# Minibinder mutations against holo-[acyl-carrier-protein] synthase

The target was holo-[acyl-carrier-protein] synthase from Eubacteriales.

Target sequence: MIRGIGIDLLETERIRAALERPGFREKYYTAAELALSPRQLANNFAVKEAVAKAFGFGFRYFGPVEIEVLRDAAGKPYVRLHGRAGKMALRLRIKKVHVSLSDTERHIMAAAVMER

Starting binder: SEEERQAKIQEIMALLKRAAENLAARGEVGEPLEARPDPKTGLVDSEALKRAMTPEDYARFNELVKELNQ

The two are predicted to dock like this:
């Protein structure tokens, strides 16, 4: 059963600039995410926003750091939910969060689908 | 079957990716796009998705969502 759908579309330069602000990376990314390239960190931010939209509450009840975006062996993005985001997923009986990414020089495009 | 379910999910993800690419091509950034199937109909009624998708893609998207929500 599909519970929620989110799409996020960002300008690459906006996120690149944000990544250079003091404290931004520590506030929004897990230790495992911080090992990724700056391009992957920017892409991860778009995925975090798409997932928050798929929940339907934005970041009112949890922060972006609680939506961890990693890559499997094939390089495919996947999501782990922590803290209050994980508790919200349990409350909503979310079994899977599906995500996709694409990017160009100018845009980052992310989608999320929550399967109950 | 689980294989059929996964194939439908993957087609939905492809349609959503194409929707995002359509928005990018039109320079439409920063707009929130979120949607949820209506629990009574199993269909998504979203003006944002309608604008981001062709009518054919929107119809196919809703067909898949409805099938997964039955």
């Amino acid at each position: 059963m599909i519970r929620g759908i989110g799409i996020d579309l960002l300008e690459t330069e906006r996120i690149r600039a944000a990544l250079e602000r003091p404290g931004f990376r520590e506030k929004y990314y897990t230790a495992a995410e911080l090992a990724l390239s700056p391009r992957q960190l920017a892409n991860n931010f778009a995925v975090k926003e798409a997932v928050a939209k798929a929940f339907g509450f934005g970041f009112r009840y949890f922060g972006p750091v609680e939506i961890e975006v990693l890559r499997d062996a094939a390089g495919k993005p996947y999501v782990r939910l922590h803290g209050r985001a994980g508790k919200m997923a349990l409350r909503l009986r979310i079994k899977k969060v599906h995500v996709s990414l694409s990017d160009t020089e100018r845009h980052i495009m992310a989608a999320a689908v929550m399967e109950r | 079957s689980e294989e059929e379910r996964q194939a439908k999910i993957q087609e939905i993800m492809a349609l959503l990716k194409r929707a995002a690419e359509n928005l990018a091509a039109r320079g439409e950034v920063g707009e929130p796009l979120e949607a949820r199937p209506d629990p009574k109909t199993g269909l998504v009624d979203s003006e944002a998705l309608k604008r981001a998708m062709t009518p054919e893609d929107y119809a196919r998207f809703n067909e898949l969502v409805k099938e997964l929500n039955q």

All structures and outcomes below were computed, and none was confirmed by experiment.

## 1. A20R+N69I

Binder A20, in helix 1, rested against target M109, while N69 in helix 3 touched target M1 and I2 and hydrogen-bonded to the I2 backbone. The mutant underperformed the starting design in silico by a wide margin. It could not be placed reliably on the target, so its contacts are unknown. A long, charged arginine may not fit beside M109, and isoleucine cannot make the side-chain hydrogen bond.

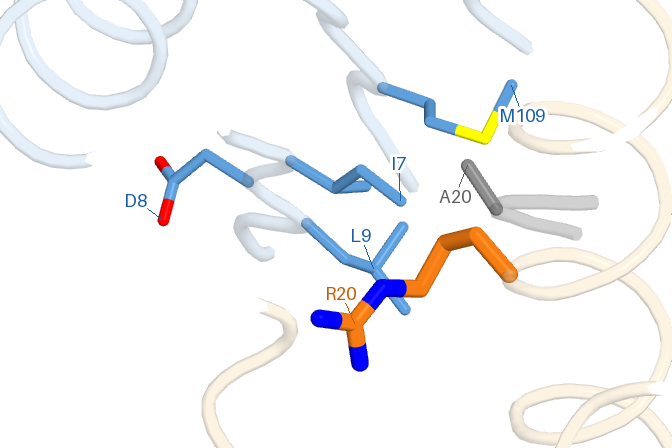
A20R near target I7, L9 and M109, with the old side chain gray, the new one orange and target residues blue. Only one of the repeated predictions is pictured each time, with dashes for its possible hydrogen bonds; the text goes by what most predictions agree on, which may be fewer bonds.

## 2. V29P+V44I

Both positions lay in binder loops, V29 against target L9 and E11, and V44 just grazing target I5. In silico, the mutant matched the starting design, which remained the current lead. P29 kept L9 but lost E11, while I44 and binder A35 settled against I5. These small changes may have offset each other.

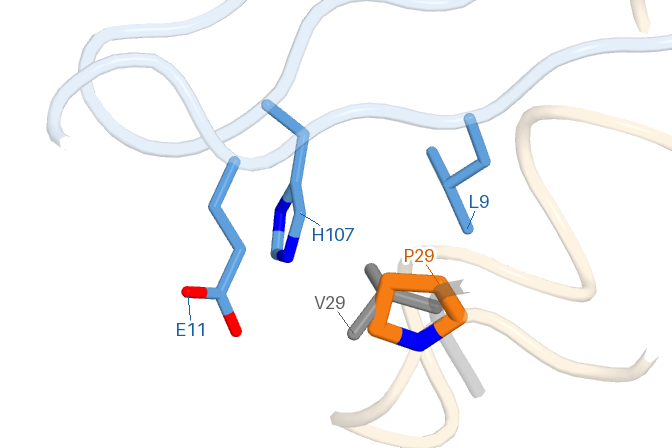
V29P with target L9, E11 and H107.

## 3. P32S+P37V

P32, in the binder's strand, only brushed target K53, and loop residue P37 lay against target I2. This pair underperformed in silico. S32 made fuller contact with K53 and V37 kept I2. Binder K17 reached target S102, and V29 traded target L9 for H107. The contacts offer no clear cause, though removing both prolines may have loosened the backbone.

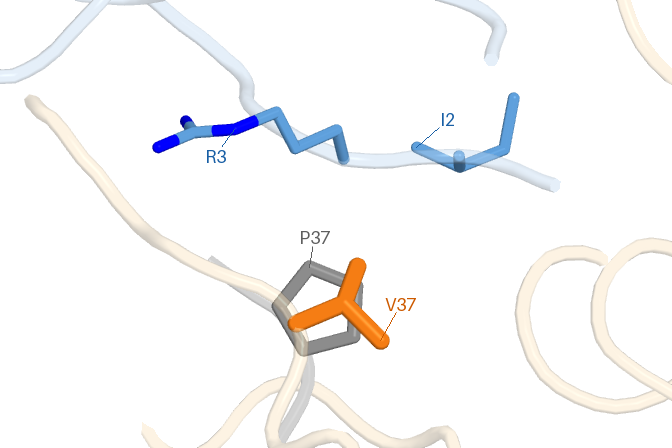
P37V with target I2 and R3.

## 4. M13L+A20M

In helix 1, M13 covered target H98, V99, S100, A111 and V113, whereas A20 reached only M109. The mutant outperformed the starting design in silico and became the current lead. L13 kept all of those partners except H98, and M20 spread across target I7, L9, M109 and A110. Methionine plausibly filled hydrophobic space on the target's sheet that alanine had left empty, although leucine may also have contributed.

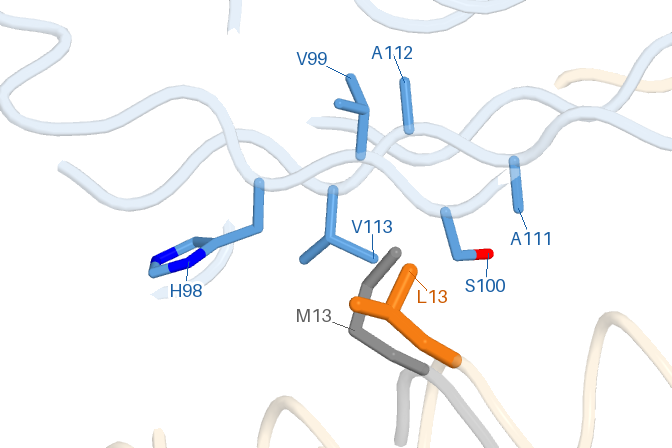
M13L with target H98, V99, S100, A111 and V113.

## 5. G30N+L33I

These binder strand residues paired with the target backbone, G30 at L9 and L33 at I7, whose side chain L33 also touched. Together the mutations outperformed the current lead in silico and were carried forward. The pairing held, N30 added hydrogen bonds to the backbone and side chain of target E11, and binder P32 met target D8. The new bonds may have helped, but so may isoleucine, whose branched side chain favors strands.

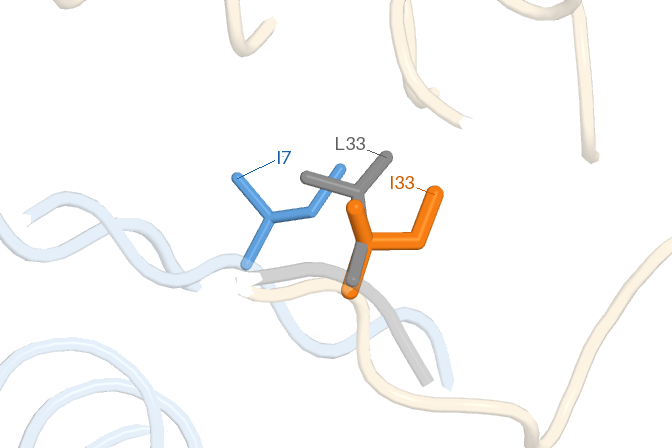
L33I with target I7.

## 6. R5F+E31R

R5 in helix 1 formed a salt bridge with target E115, and strand residue E31 skimmed target L9. The result in silico was level with the current lead. F5 lay against E115 without the charge pairing, and R31 only grazed target D8 and L9. The salt bridge therefore seemed dispensable, at least in this combination.

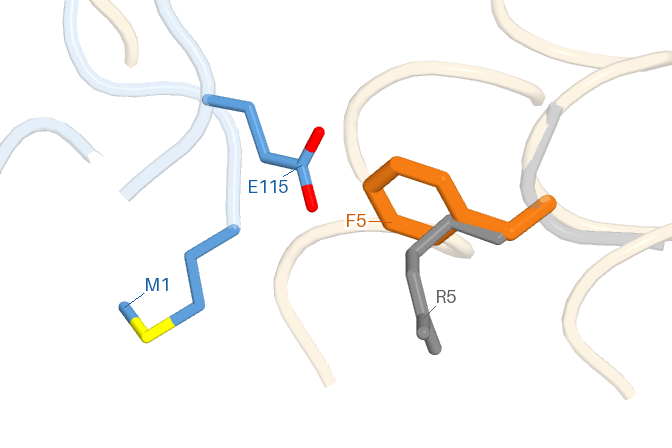
R5F with target M1 and E115.

## 7. E28P+E34P

Binder loop residue E28 had slight contact with target L9, and strand residue E34 leaned on target K53. The mutant underperformed severely in silico. P34 still touched K53 and P28 brushed target E11, but binder N30 lost its backbone bond to L9, M20 lost L9 and V29 lost E11. Proline restricts the backbone and lacks an amide hydrogen, so either mutation could have distorted the strand pairing.

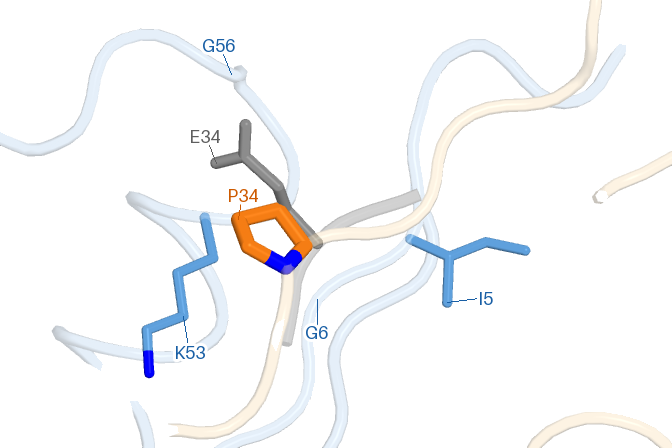
E34P with target I5, G6, K53 and G56.

## 8. M20A+I33F

Binder M20 spanned target I7, L9, M109 and A110, while I33 paired with and rested on I7. In silico, this mutant heavily underperformed the current lead. A20 retained only M109. F33 kept its I7 contacts, but binder N30 lost its hydrogen bonds to target E11 and P32 left target D8. Emptying the space under helix 1 was a likely cost, and the bulky ring may also have shifted the strand.

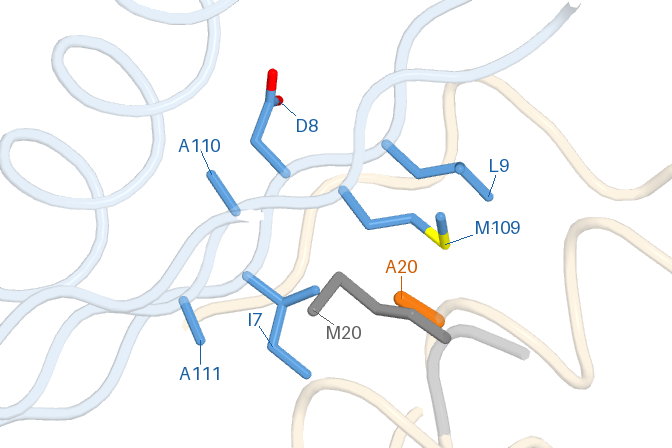
M20A with target I7, L9, M109 and A110.

## 9. E31K+P32G

In the binder strand, E31 was marginally in touch with target L9, and P32 sat against target D8 and K53. The mutant outperformed the current lead in silico and replaced it. K31 formed a backbone hydrogen bond with L9, G32 only skimmed target I7, D8 and K53, and binder N30 nestled against target E11. Since the new bond involved the main chain, a strand freed of proline may have mattered more than lysine's charge, though neither mutation was tested alone.

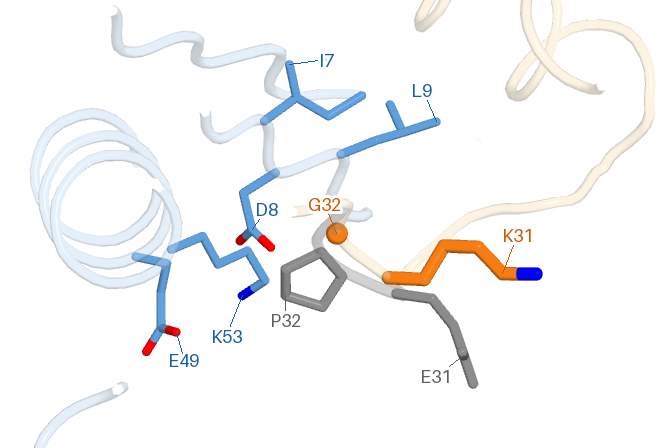
E31K+P32G with target I7, D8, L9 and K53.

## 10. E34R+L49Q

Binder E34 touched target K53, and L49 in helix 2 lay just within reach of target I7. The combination underperformed in silico. R34 kept K53 and added contact with target G56, including a hydrogen bond to its backbone, while Q49 made no lasting target contact. Arginine may have been unfavorable beside the positive K53, or polar glutamine may have disturbed the binder's own packing.

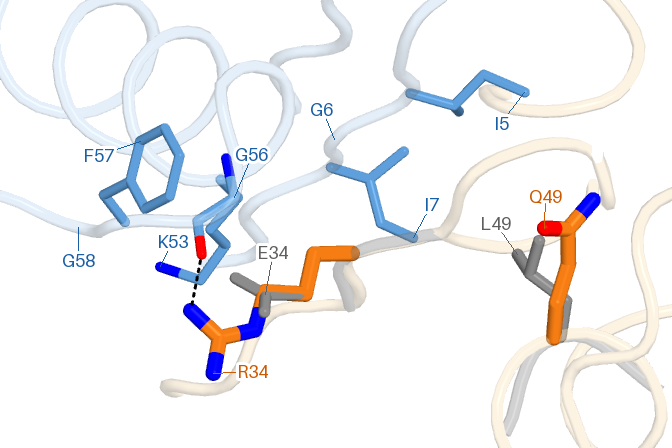
E34R+L49Q with target I7, K53 and G56.

## 11. E21F+E34Q

E21 in helix 1 lay against target M109, and strand residue E34 against target K53. Performance in silico was essentially unchanged. F21 stayed on M109, and Q34 kept K53 while hydrogen-bonding to the target G56 backbone. Binder K17 gained a hydrogen bond to target S102, but M20 lost target L9. Neither glutamate's charge appeared essential.

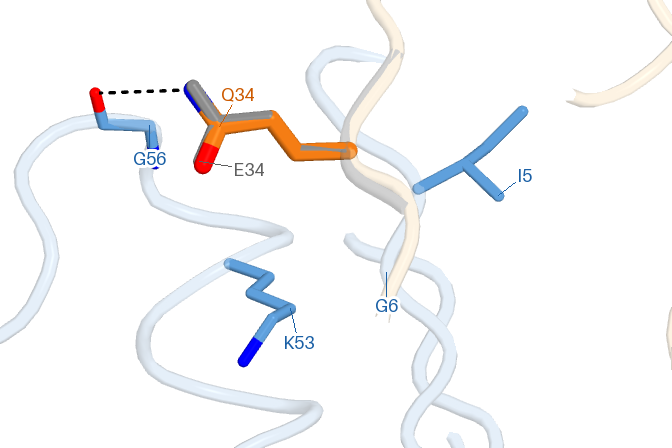
E34Q with target K53 and G56.

## 12. E21K+F61L

Binder E21 contacted target M109, and F61 in helix 3 rested on target I5. The mutant tied with the current lead in silico. K21 still touched M109, whereas the smaller L61 hardly reached I5. Position 21 had now accepted acidic, aromatic and basic side chains, suggesting that it sat at a permissive edge of the interface.

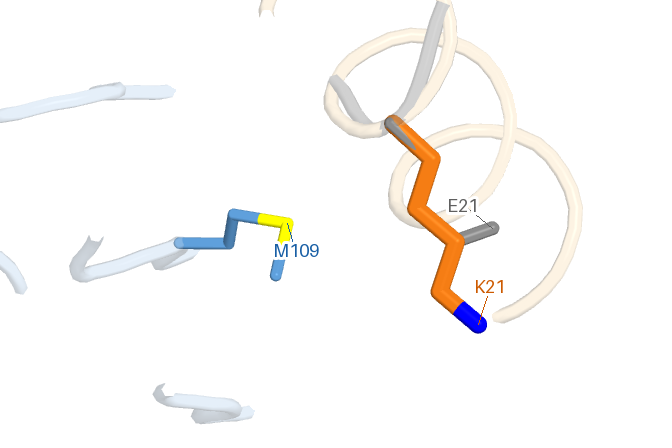
E21K with target M109.

## 13. L23M+N30G

L23 in helix 1 grazed target L9. Binder N30 paired with the L9 backbone, hydrogen-bonded to target E11 and touched R14. In silico, little separated the mutant from the current lead. M23 brushed target I7 and L9, and G30 kept only the backbone pairing. Binder V29 gained target L10 and H107, while M20 lost L9 and A24 lost H107. Asparagine's extra bonds thus looked optional, hinting that L33I had contributed to the earlier gain.

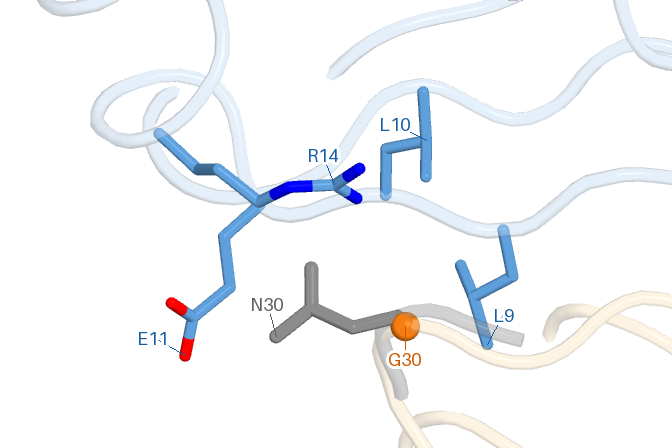
N30G with target L9, E11 and R14.

## 14. L13M+A24P

Along helix 1, L13 touched target S100, A111 and V113, and A24 touched target L9 and H107. These mutations underperformed the current lead in silico. M13 gained target H98 and V99 but lost A111, and P24 exchanged L9 for M109. Binder L16 left target I7 and A111, while M20 moved from L9 toward S100, L101 and S102. Proline may have bent the helix, although the return to methionine could share the responsibility.

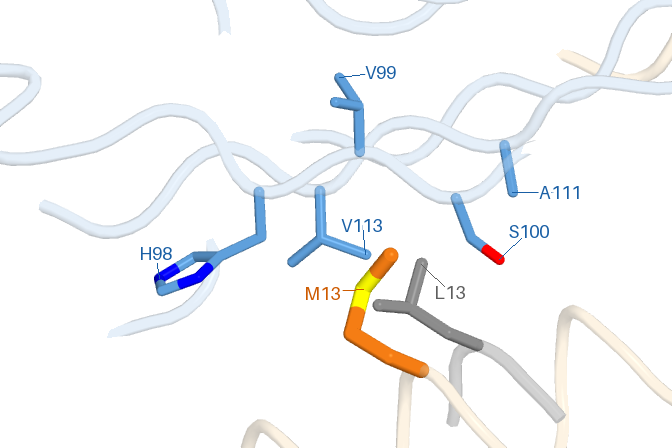
L13M with target H98, V99, S100, A111 and V113.

## 15. L13F+N30D

Binder L13 sat on target S100, A111 and V113, and N30 engaged target L9, E11 and R14. The mutant held even with the current lead in silico. F13 extended to target H98, V99 and A112. D30 kept its bonds to the L9 and E11 backbones and formed a salt bridge with R14, but lay near the negative E11 side chain. Attraction and repulsion may have canceled, and the broader coverage at position 13 brought no evident benefit.

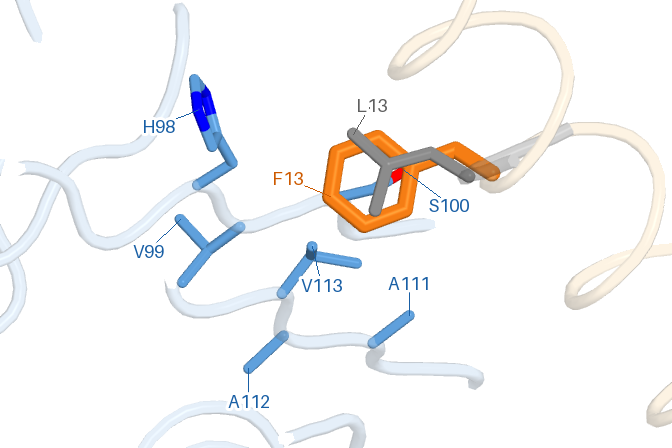
L13F with target H98, V99, S100, A111, A112 and V113.

## 16. E34Q+R36K

Binder E34 touched target K53. Loop residue R36 lay against target R3 despite their like charges and hydrogen-bonded to the target F55 backbone. No real difference emerged in silico. Q34 kept K53 and bonded to the target G56 backbone, while K36 lost the F55 bond and was merely close to R3. One hydrogen bond may have substituted for the other.

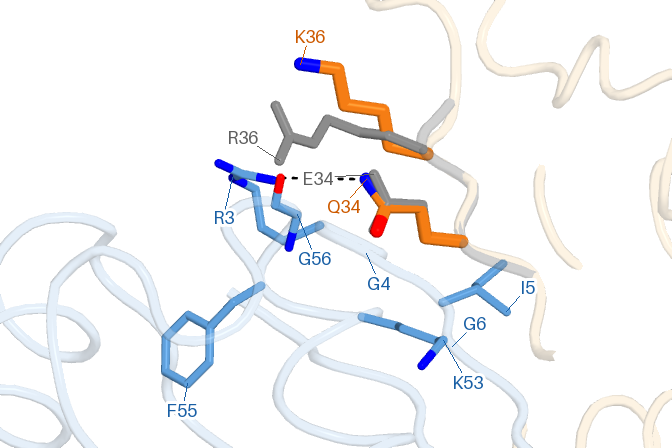
E34Q+R36K with target R3, K53, F55 and G56.

## 17. R5K+R36E

Binder R5 was salt-bridged to target E115, and R36 contacted target R3 and the F55 backbone. This mutant performed on a par with the current lead in silico. K5 preserved the bridge but approached the positive target K95. E36 gave up the F55 bond for a salt bridge with R3. Better charge matching there yielded no net gain, perhaps because water screens charges at the rim.

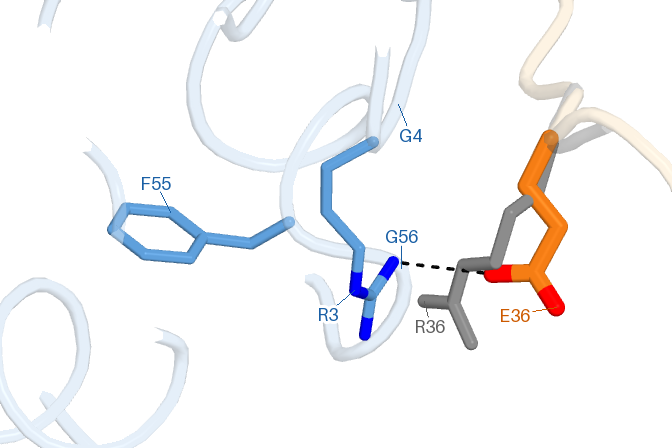
R36E with target R3 and F55.

## 18. L13R+N30F

Binder L13 lay over target S100, A111 and V113, while N30 bonded to target L9 and E11 and touched R14. Against the current lead, the mutant underperformed in silico. R13 left A111 and V113, touched target H98, and hydrogen-bonded to S100 and the V99 backbone, close to the positive K76. F30 touched L9 but lost the backbone pairing, and binder L16 and M20 shed hydrophobic contacts. Both a charge on this largely nonpolar patch and a disrupted strand were plausible causes.

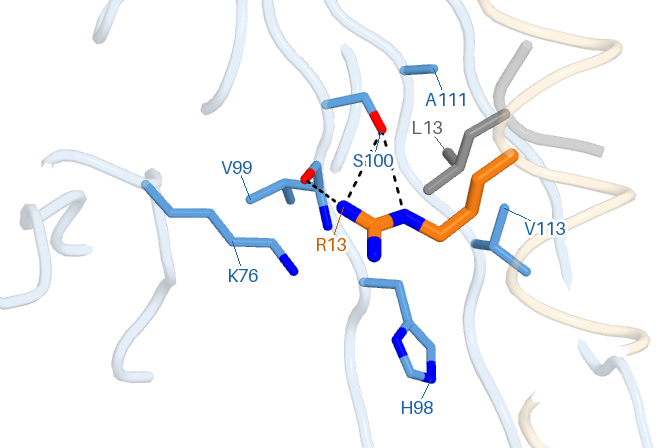
L13R with target K76, H98, V99, S100, A111 and V113.

## The final design

The best design was mutant 9, carrying M13L+A20M+G30N+E31K+P32G+L33I. It far outperformed the starting design in silico, and its interface was predicted with confidence.

Final binder: SEEERQAKIQEILALLKRAMENLAARGEVNKGIEARPDPKTGLVDSEALKRAMTPEDYARFNELVKELNQ

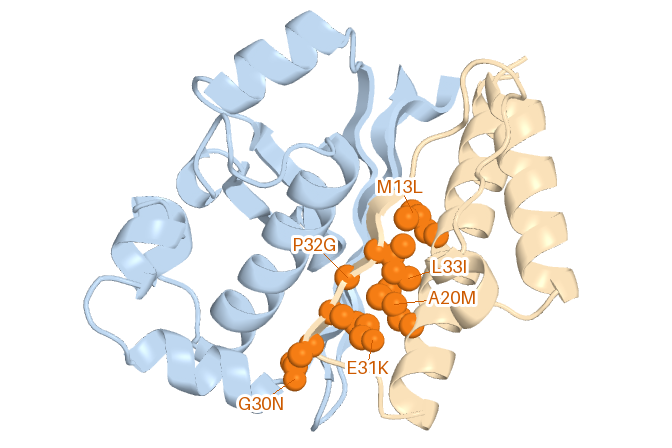
The final complex, with the target pale blue, the binder pale orange and the side chains that differ from the start as orange spheres.

## What the target wants

The predictions favored a binder strand paired with the target backbone at I5, I7 and L9, through binder A35, I33, K31 and N30. The preferred strand had isoleucine at 33 and lysine and glycine at 31 and 32, while position 30 accepted asparagine, aspartate or glycine.

They also favored hydrophobic side chains from helix 1 on the target's sheet: methionine at 20 over I7, L9, M109 and A110, and leucine or phenylalanine at 13 over S100, A111 and V113. Binder L16 supported this patch, and P37, L68 and N69 held target I2. Positions 5, 21 and 36 tolerated varied chemistry, and new salt bridges brought no predicted gain.

Mutations were always paired, so individual effects remain inferred. With that caveat, the predictions argued against proline at binder positions 24, 28 and 34, arginine at 13, 20 and 34, alanine at 20, and phenylalanine at 30 and 33. They also favored leaving P37, L49 and N69 in place.